# Reading a minibinder interface on a CBS domain protein

The target is a CBS domain-containing protein from Nitrospirota: MKVKSQEVGQIRLAKPRFVKEYESAFDIAAELLDSGHAAIPVVTREGRVIGMVNDRDLLRVLPGPRRLEEIKAKEIMSRVPVMIDEETSLAEASKIMEDLQLQRLPVVREGILIGTITRHDLLRARLDWGMGVWE

The starting design is a minibinder of 67 residues: MSIEEILSNPDYKSVLELAKEYVKEEGDMSDEEILDKIRKGLLVYGASIDDFTEEQKKEMVKYVKEQ

Modelled complex:
Amino acid sequence: MKVKSQEVGQIRLAKPRFVKEYESAFDIAAELLDSGHAAIPVVTREGRVIGMVNDRDLLRVLPGPRRLEEIKAKEIMSRVPVMIDEETSLAEASKIMEDLQLQRLPVVREGILIGTITRHDLLRARLDWGMGVWE
Amino acid sequence: MSIEEILSNPDYKSVLELAKEYVKEEGDMSDEEILDKIRKGLLVYGASIDDFTEEQKKEMVKYVKEQ
Repeated sequence: MKVKSQEVGQIRLAKPRFVKEYESAFDIAAELLDSGHAAIPVVTREGRVIGMVNDRDLLRVLPGPRRLEEIKAKEIMSRVPVMIDEETSLAEASKIMEDLQLQRLPVVREGILIGTITRHDLLRARLDWGMGVWE
Repeated sequence: MSIEEILSNPDYKSVLELAKEYVKEEGDMSDEEILDKIRKGLLVYGASIDDFTEEQKKEMVKYVKEQ
């Protein structure tokens, strides 16, 4: 019998997408456009998540007098990012996404960004689990 | 299109200059990583890396690696 864990750490996560704290709103825009994501985590040089920037944050600054290249990620990021760790259950991750109307959450290990989990990842894990074909 | 001609476009120049600053901050980056940074930056101006020849891509990476 094959039993899969119901924790985030037991599923394969895509390589994380992020911007560094010293990068600019220009770099955030580039990442959002390339990824198609609505938000991106901001990390330290060491990879510690310190904030999030979403597309609405960028849209708010676009009409202003400053160029995107001049605006640091730290200046516009939310400093209370919603994130989960590897020990978070898939059910809990799903509830957080539903309650906050989020499509994805950053996944951390001791504060260091290790991946992103999406609603698609949760669906895949549940289908794999329900079919009983993966370890 | 020569590197001088590429740099005459302010959007392209902005992308390359920002990539250069990023390389200085990060230190050692591969050509692939640099090209990827350029590619992403071009998206902000609605441009595609595919509009450049392989020679032009090499020239852009070379420019970005210069101090």

The site has a nonpolar, helical centre made of target F26, A29, A30 and L33. Around it lie the target's acidic E23, D27, E31, D34 and E69, while its loops also present the aromatic Y22 and the basic R17, K20 and R45.

The binder meets this surface with helices 2 and 3. Helix 2 runs from target E69 and F26 to Y22, K20 and R45, and helix 3 covers the nonpolar centre and neighbouring acids. Each mutant is made from the best design so far. All structures are computed, as is every verdict on whether a swap strengthens, weakens or maintains binding; nothing here is measured.

## Mutant 1: L18A and Y22F

Problem: On binder helix 2, L18A shortens a side chain and Y22F removes a hydroxyl. How does the mutant compare with the start?

Solution: It is a predicted gain, and both swaps are carried forward. Binder L18 lies against target F26 and E69, whereas A18 touches only F26. Binder F22 rests against target Y22 and E23, as the tyrosine does. Taking a greasy side chain away from an acid may help, but neither swap is tested alone.

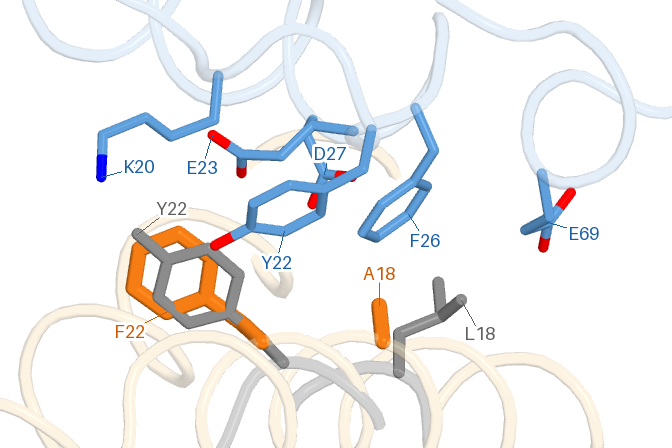
Y22F and L18A are shown with old side chains in gray, new ones in orange, and target residues, including Y22, E23, F26 and E69, in blue. Here and below, any dashes link polar atoms that lie close in one sampled model; the text follows the consensus of the predictions, so the two can differ.

## Mutant 2: K37R and G41W

Problem: What happens on helix 3 when K37R exchanges one positive residue for another and G41W adds a large ring?

Solution: Predicted binding is far weaker, and the mutant is dropped. Beforehand, binder K37 forms salt bridges with target E23 and D27, and binder G41 just grazes target F26 and A30. Afterwards, the binder cannot be placed reliably. Tryptophan plausibly lacks room where glycine lets the helices approach closely, though this pair cannot establish that.

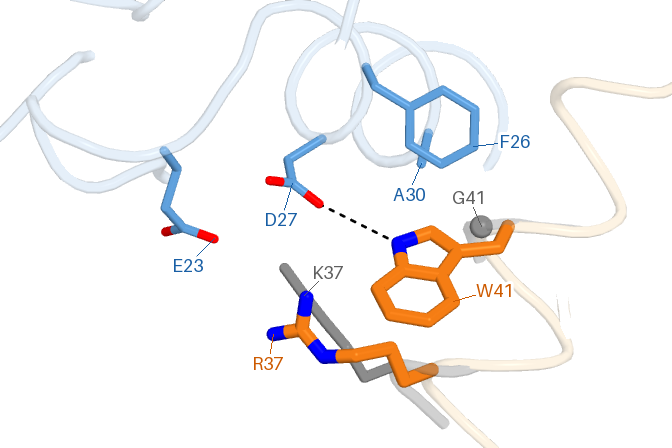
K37R and G41W appear beside target E23, F26, D27 and A30.

## Mutant 3: F22A, E25L and E26L

Problem: F22A removes a ring from helix 2, while E25L and E26L replace acids with leucines. Where does this rank?

Solution: It ranks far worse and is set aside. Binder A22 loses the ring's contact with target Y22 and E23. L25 gives up the salt bridge and backbone hydrogen bond to target R45. L26 still touches target Y22, but loses its hydrogen bond there and the salt bridge to target K20. Farther off, binder Y45 stops hydrogen bonding to target E69. These loops seem to need more than nonpolar contact.

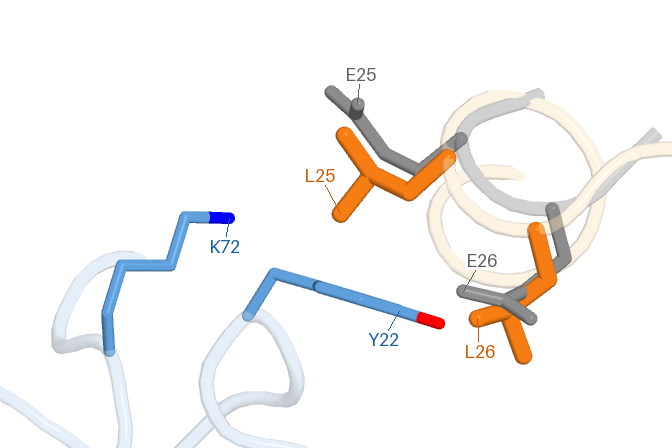
E25L and E26L are drawn with target Y22 and K72, with the old binder overlaid on the new pose.

## Mutant 4: F22Y and K40L

Problem: What follows when F22Y restores the hydroxyl on helix 2 and K40L removes a charge from helix 3?

Solution: A large predicted loss follows, so neither swap stays. Binder residue 22 keeps its partners. Binder K40, despite sitting near the positive target R17, lies along target E31 and D34 and forms a salt bridge with E31. L40 retains only D34, and binder L43 slips off target L33. The changed contacts point toward K40L as the likelier cause.

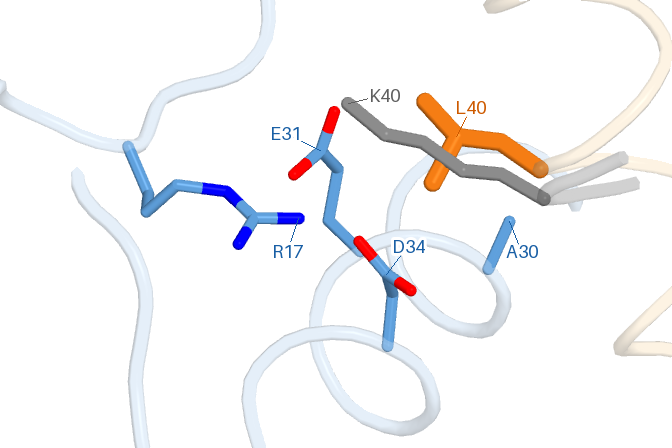
K40L is shown among target R17, A30, E31 and D34.

## Mutant 5: D11E and F22Y

Problem: F22Y now comes with D11E, which lengthens an acid on helix 2. What is the effect?

Solution: Predicted binding is about level, and the best design so far stands. Binder residue 11 has no lasting target contact in either form, and either ring at 22 meets target Y22 and E23. The hydroxyl appears to matter little, which suggests that L18A drives the gain in mutant 1 and K40L the loss in mutant 4.

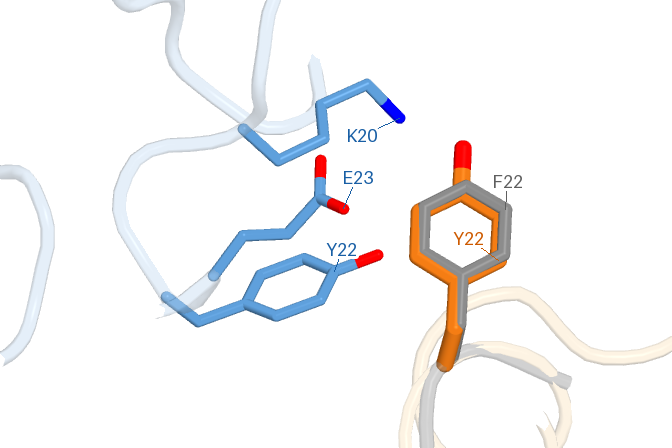
F22Y sits beside target K20, Y22 and E23.

## Mutant 6: E25D and L43K

Problem: E25D shortens an acid on helix 2, and L43K adds a charge to helix 3. How do they fare?

Solution: They come out far behind in the prediction and are discarded. In the best design so far, binder E25 reaches target Y22 and R45, and binder L43 leans on target L33 and D34. The mutant's placement is too uncertain to read. Aspartate may fall short of R45, and lysine may suit the nonpolar L33 poorly, even with an acid next door.

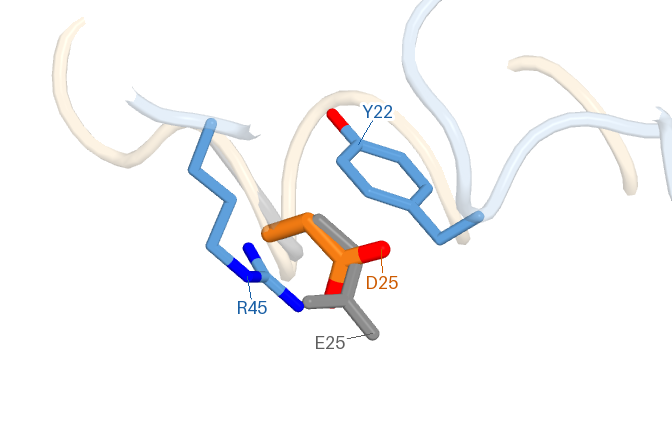
E25D is shown near target Y22 and R45, with the mutant overlaid on the earlier design's pose.

## Mutant 7: E25W and E26Q

Problem: What if E25W and E26Q replace neighbouring helix 2 acids with an aromatic ring and an amide?

Solution: The mutant ranks worse and is not kept. Binder W25 preserves the contact with target Y22 and the backbone hydrogen bond to target R45, but not the salt bridge. Binder Q26 hydrogen bonds to target K20 and Y22, without glutamate's charge pairing to K20. Binder Y45 also loses its hydrogen bond to target E69. Reduced attraction to the basic loop residues may contribute.

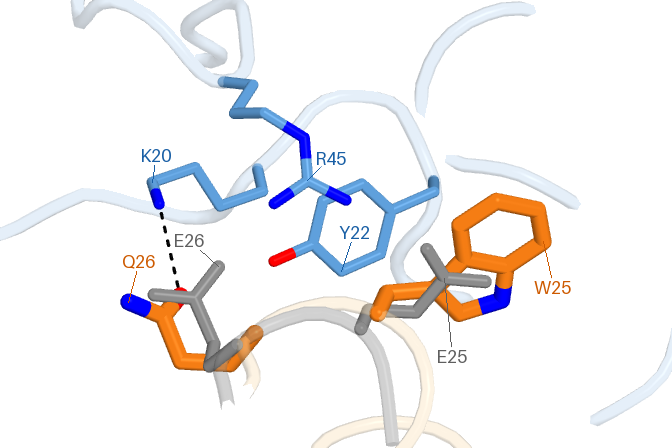
E25W and E26Q face target K20, Y22 and R45.

## Mutant 8: E25H and K37R

Problem: E25H puts an imidazole ring on helix 2, and K37R returns on helix 3. Which way does the prediction go?

Solution: Predicted binding is stronger, making this the best design so far. Binder H25 keeps the contact with target Y22 and the backbone hydrogen bond to target R45, while losing the salt bridge. Binder R37 pairs with target E23 and D27, as lysine does.

The contacts alone do not explain the gain, though arginine's broad charged group may span those acids better. Its acceptance here also casts suspicion on G41W in mutant 2.

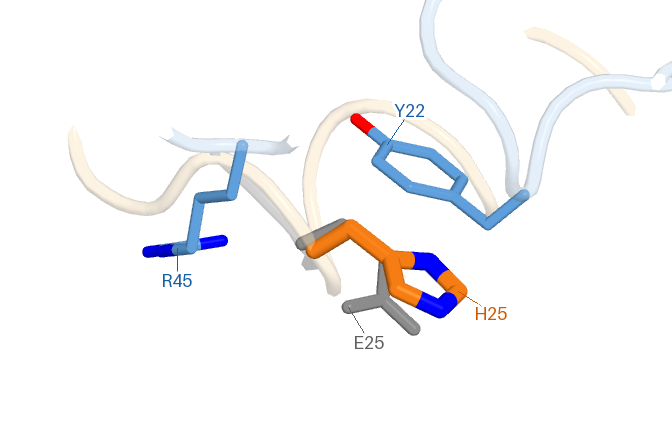
E25H is drawn with target Y22 and R45.

## Mutant 9: A18L and F22H

Problem: On helix 2, A18L brings back leucine and F22H introduces a smaller, polar ring. What results?

Solution: This is a predicted loss, so A18 and F22 stay. Binder L18 touches target E69 again, alongside F26, and binder S14 loses its hydrogen bond to E69. Binder H22 gains a hydrogen bond to target Y22 but leaves target E23. Crowding near E69, poorer coverage by the ring, or both could be responsible.

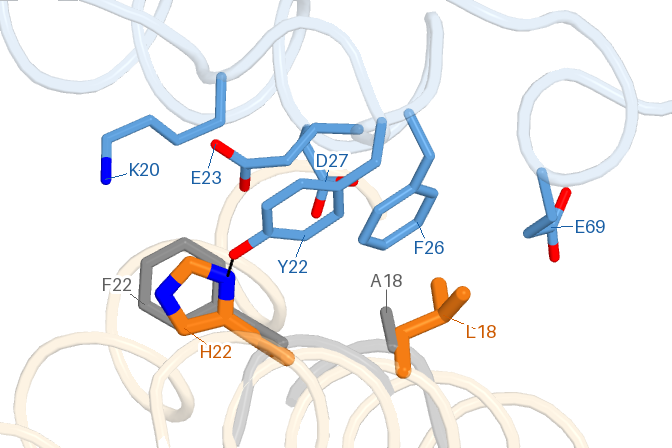
F22H and A18L appear with target Y22, E23, F26 and E69.

## Mutant 10: V15I and V44W

Problem: V15I on helix 2 and V44W on helix 3 both enlarge valines. How does the design respond?

Solution: It ranks far worse, and both valines are retained. Binder V15 only brushes target F26, while binder V44 nestles against target F26, A29 and A30. No dependable complex emerges for the mutant. Tryptophan probably overfills the space at 44, although V15I may share the blame.

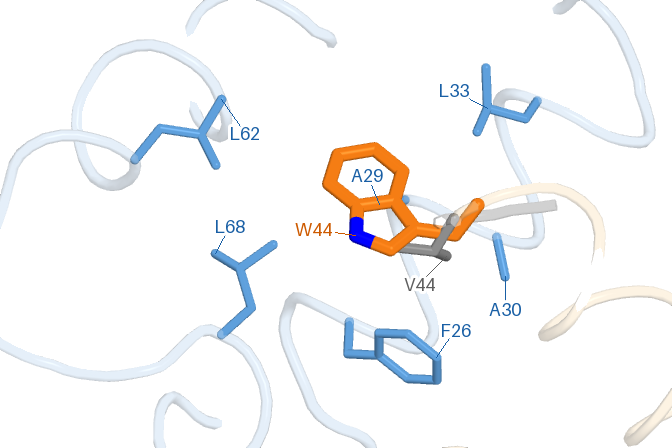
V44W is shown with target F26, A29, A30, L33, L62 and L68.

## Mutant 11: R39K and L43T

Problem: On helix 3, R39K conserves a charge and L43T brings a smaller, polar side chain. What does this do?

Solution: Predicted binding is much weaker, and the swaps are dropped. Binder R39 forms a salt bridge with target D34, but K39 holds no consistent contact. Binder T43 merely skims target A30, L33 and D34, whereas leucine sits against L33 and D34. Both replacements may lack the necessary reach; keeping a charge does not guarantee keeping its salt bridge.

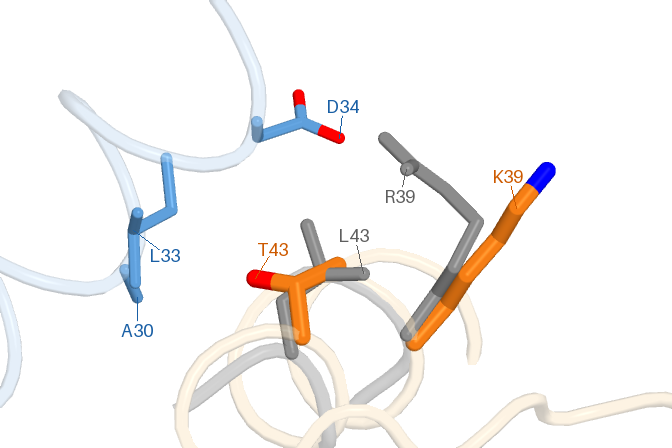
L43T and R39K lie near target A30, L33 and D34.

## Mutant 12: E26I, R37D and L43H

Problem: E26I removes a helix 2 charge, while on helix 3 R37D reverses one and L43H adds a polar ring. How does the trio rank?

Solution: It falls far behind in the prediction and goes no further. The swaps remove the binder's partners for target K20 and Y22 (position 26), E23 and D27 (position 37), and L33 and D34 (position 43). With no trustworthy arrangement for the mutant, its contacts are unknown. Repulsion between binder D37 and the target's acids is one reasonable suspect.

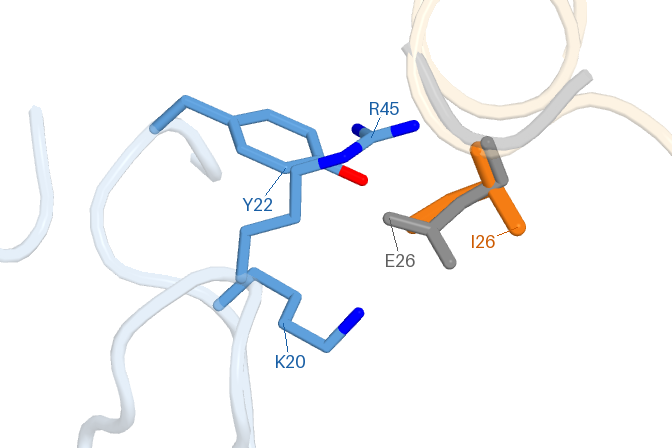
E26I is drawn near target K20, Y22 and R45, with the mutant superimposed on the earlier design's pose.

## Mutant 13: V44A and F52L

Problem: What comes of trimming nonpolar residues, with V44A on helix 3 and F52L in a loop?

Solution: The predicted loss is large, and neither is adopted. Binder A44 still meets target F26 and A30 but misses A29. Binder A18 also parts from target F26, and binder L43 from target L33. Residue 52 has no stable target contact either way. An underfilled centre could loosen the interface, though F52L might affect the binder's own fold.

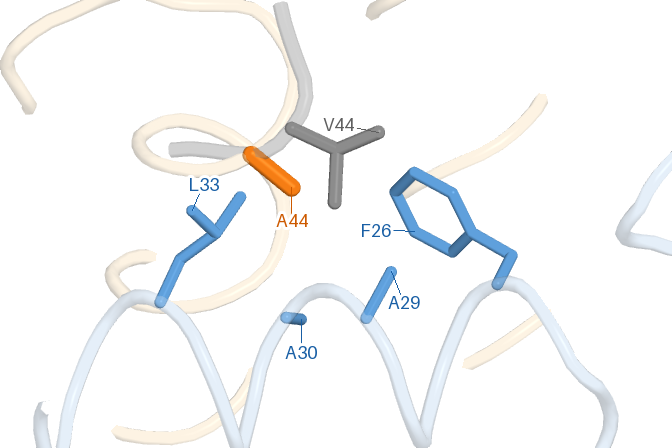
V44A faces target F26, A29, A30 and L33.

## Mutant 14: K40N and V44I

Problem: On helix 3, K40N substitutes a short amide and V44I adds a single carbon. What is the verdict?

Solution: The mutant ranks far worse, leaving K40 and V44 in place. Its position on the target is uncertain, so any explanation rests on the old contacts. Asparagine cannot reproduce binder K40's salt bridge with target E31, and isoleucine may crowd target F26, A29 and A30. Since the other mutant lacking K40 also fares badly, isoleucine is not necessarily at fault.

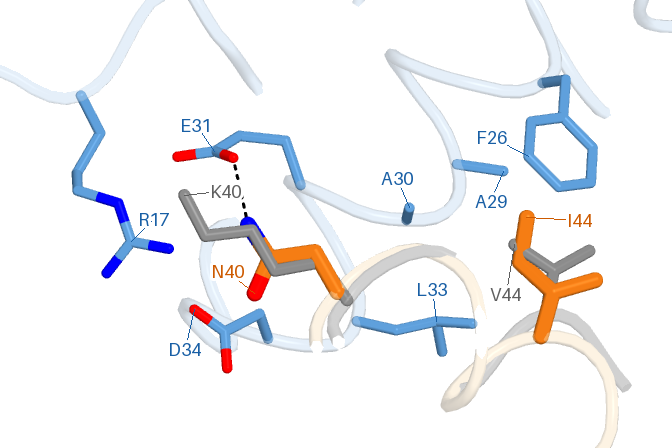
V44I and K40N are shown with target R17, F26, A29, A30, E31, L33 and D34.

## Mutant 15: S14T, E17D and Q56E

Problem: S14T adds a methyl group and E17D shortens an acid on helix 2, while Q56E adds a charge to helix 4. How do they compare?

Solution: They come out ahead in the prediction, and all are carried forward. Binder S14 hydrogen bonds to target E69, whereas T14 nestles against both E69 and F26. Binder residues 17 and 56 make no persistent target contact before or after. Extra coverage of F26 is the most visible explanation, but indirect effects of the other swaps remain possible.

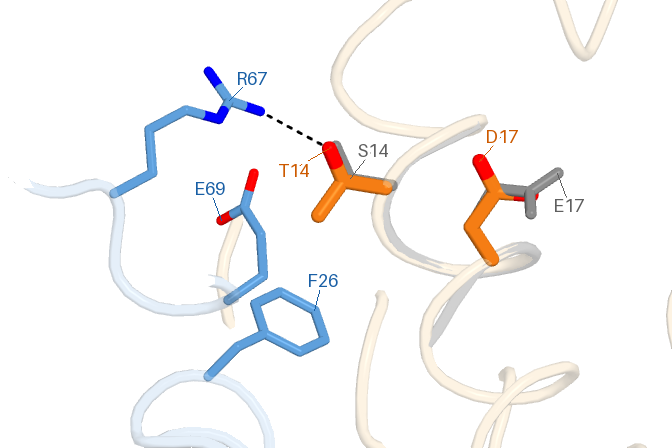
S14T and E17D appear with target F26, R67 and E69.

## Mutant 16: H25E and R39V

Problem: H25E restores glutamate on helix 2, and R39V puts a small nonpolar residue on helix 3. What is the net effect?

Solution: Predicted binding is far weaker, and the mutant is rejected. Binder E25 regains the salt bridge with target R45 and keeps histidine's contacts. Binder V39 loses the salt bridge with target D34 and finds no replacement. As in mutant 11, losing R39 accompanies a large drop, suggesting that its pairing matters more than the one regained.

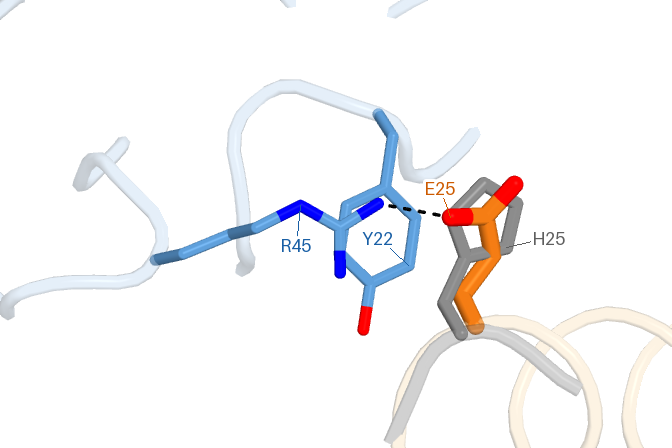
H25E sits beside target Y22 and R45.

## The final design

Mutant 15 is the overall best, carrying S14T, E17D, L18A, Y22F, E25H, K37R and Q56E. It ranks far better than the start, and its interface is predicted with confidence.

Its sequence is: MSIEEILSNPDYKTVLDAAKEFVKHEGDMSDEEILDRIRKGLLVYGASIDDFTEEEKKEMVKYVKEQ

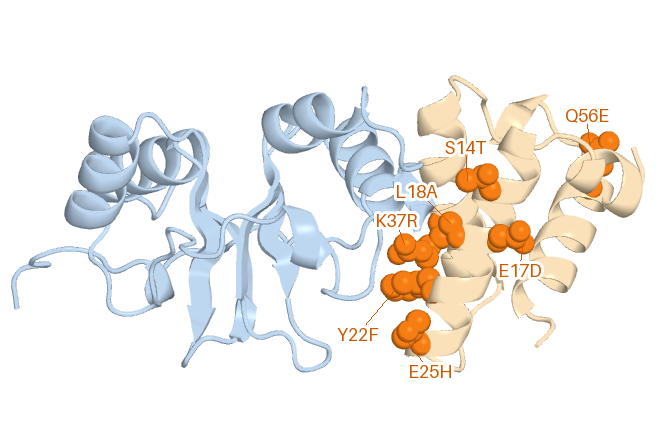
The whole final complex shows the target in pale blue, the binder in pale orange, and side chains that differ from the start as orange spheres.

## What this target wants from a binder

Because every mutant combines swaps, preferences at single positions are inferences. At the centre, the predictions favor closely fitted nonpolar side chains: binder V44 against target F26, A29 and A30, and binder L43 against target L33. Binder T14, A18 and Y45 gather around target F26, with G41 leaving room nearby.

Along the acidic rim, they favor long positive side chains, pairing binder R37 with target E23 and D27, binder R39 with target D34, and binder K40 with target E31. At the loops, they favor phenylalanine or tyrosine at binder position 22, and glutamate at 26 for target K20 and Y22. Histidine serves at 25, touching target Y22 and keeping the backbone hydrogen bond to target R45 without a salt bridge.

The predictions disfavor designs that put bulk at binder position 41, greatly enlarge or shrink 44, make 43 polar, replace R39, or strip the charge from 26, 37 or 40.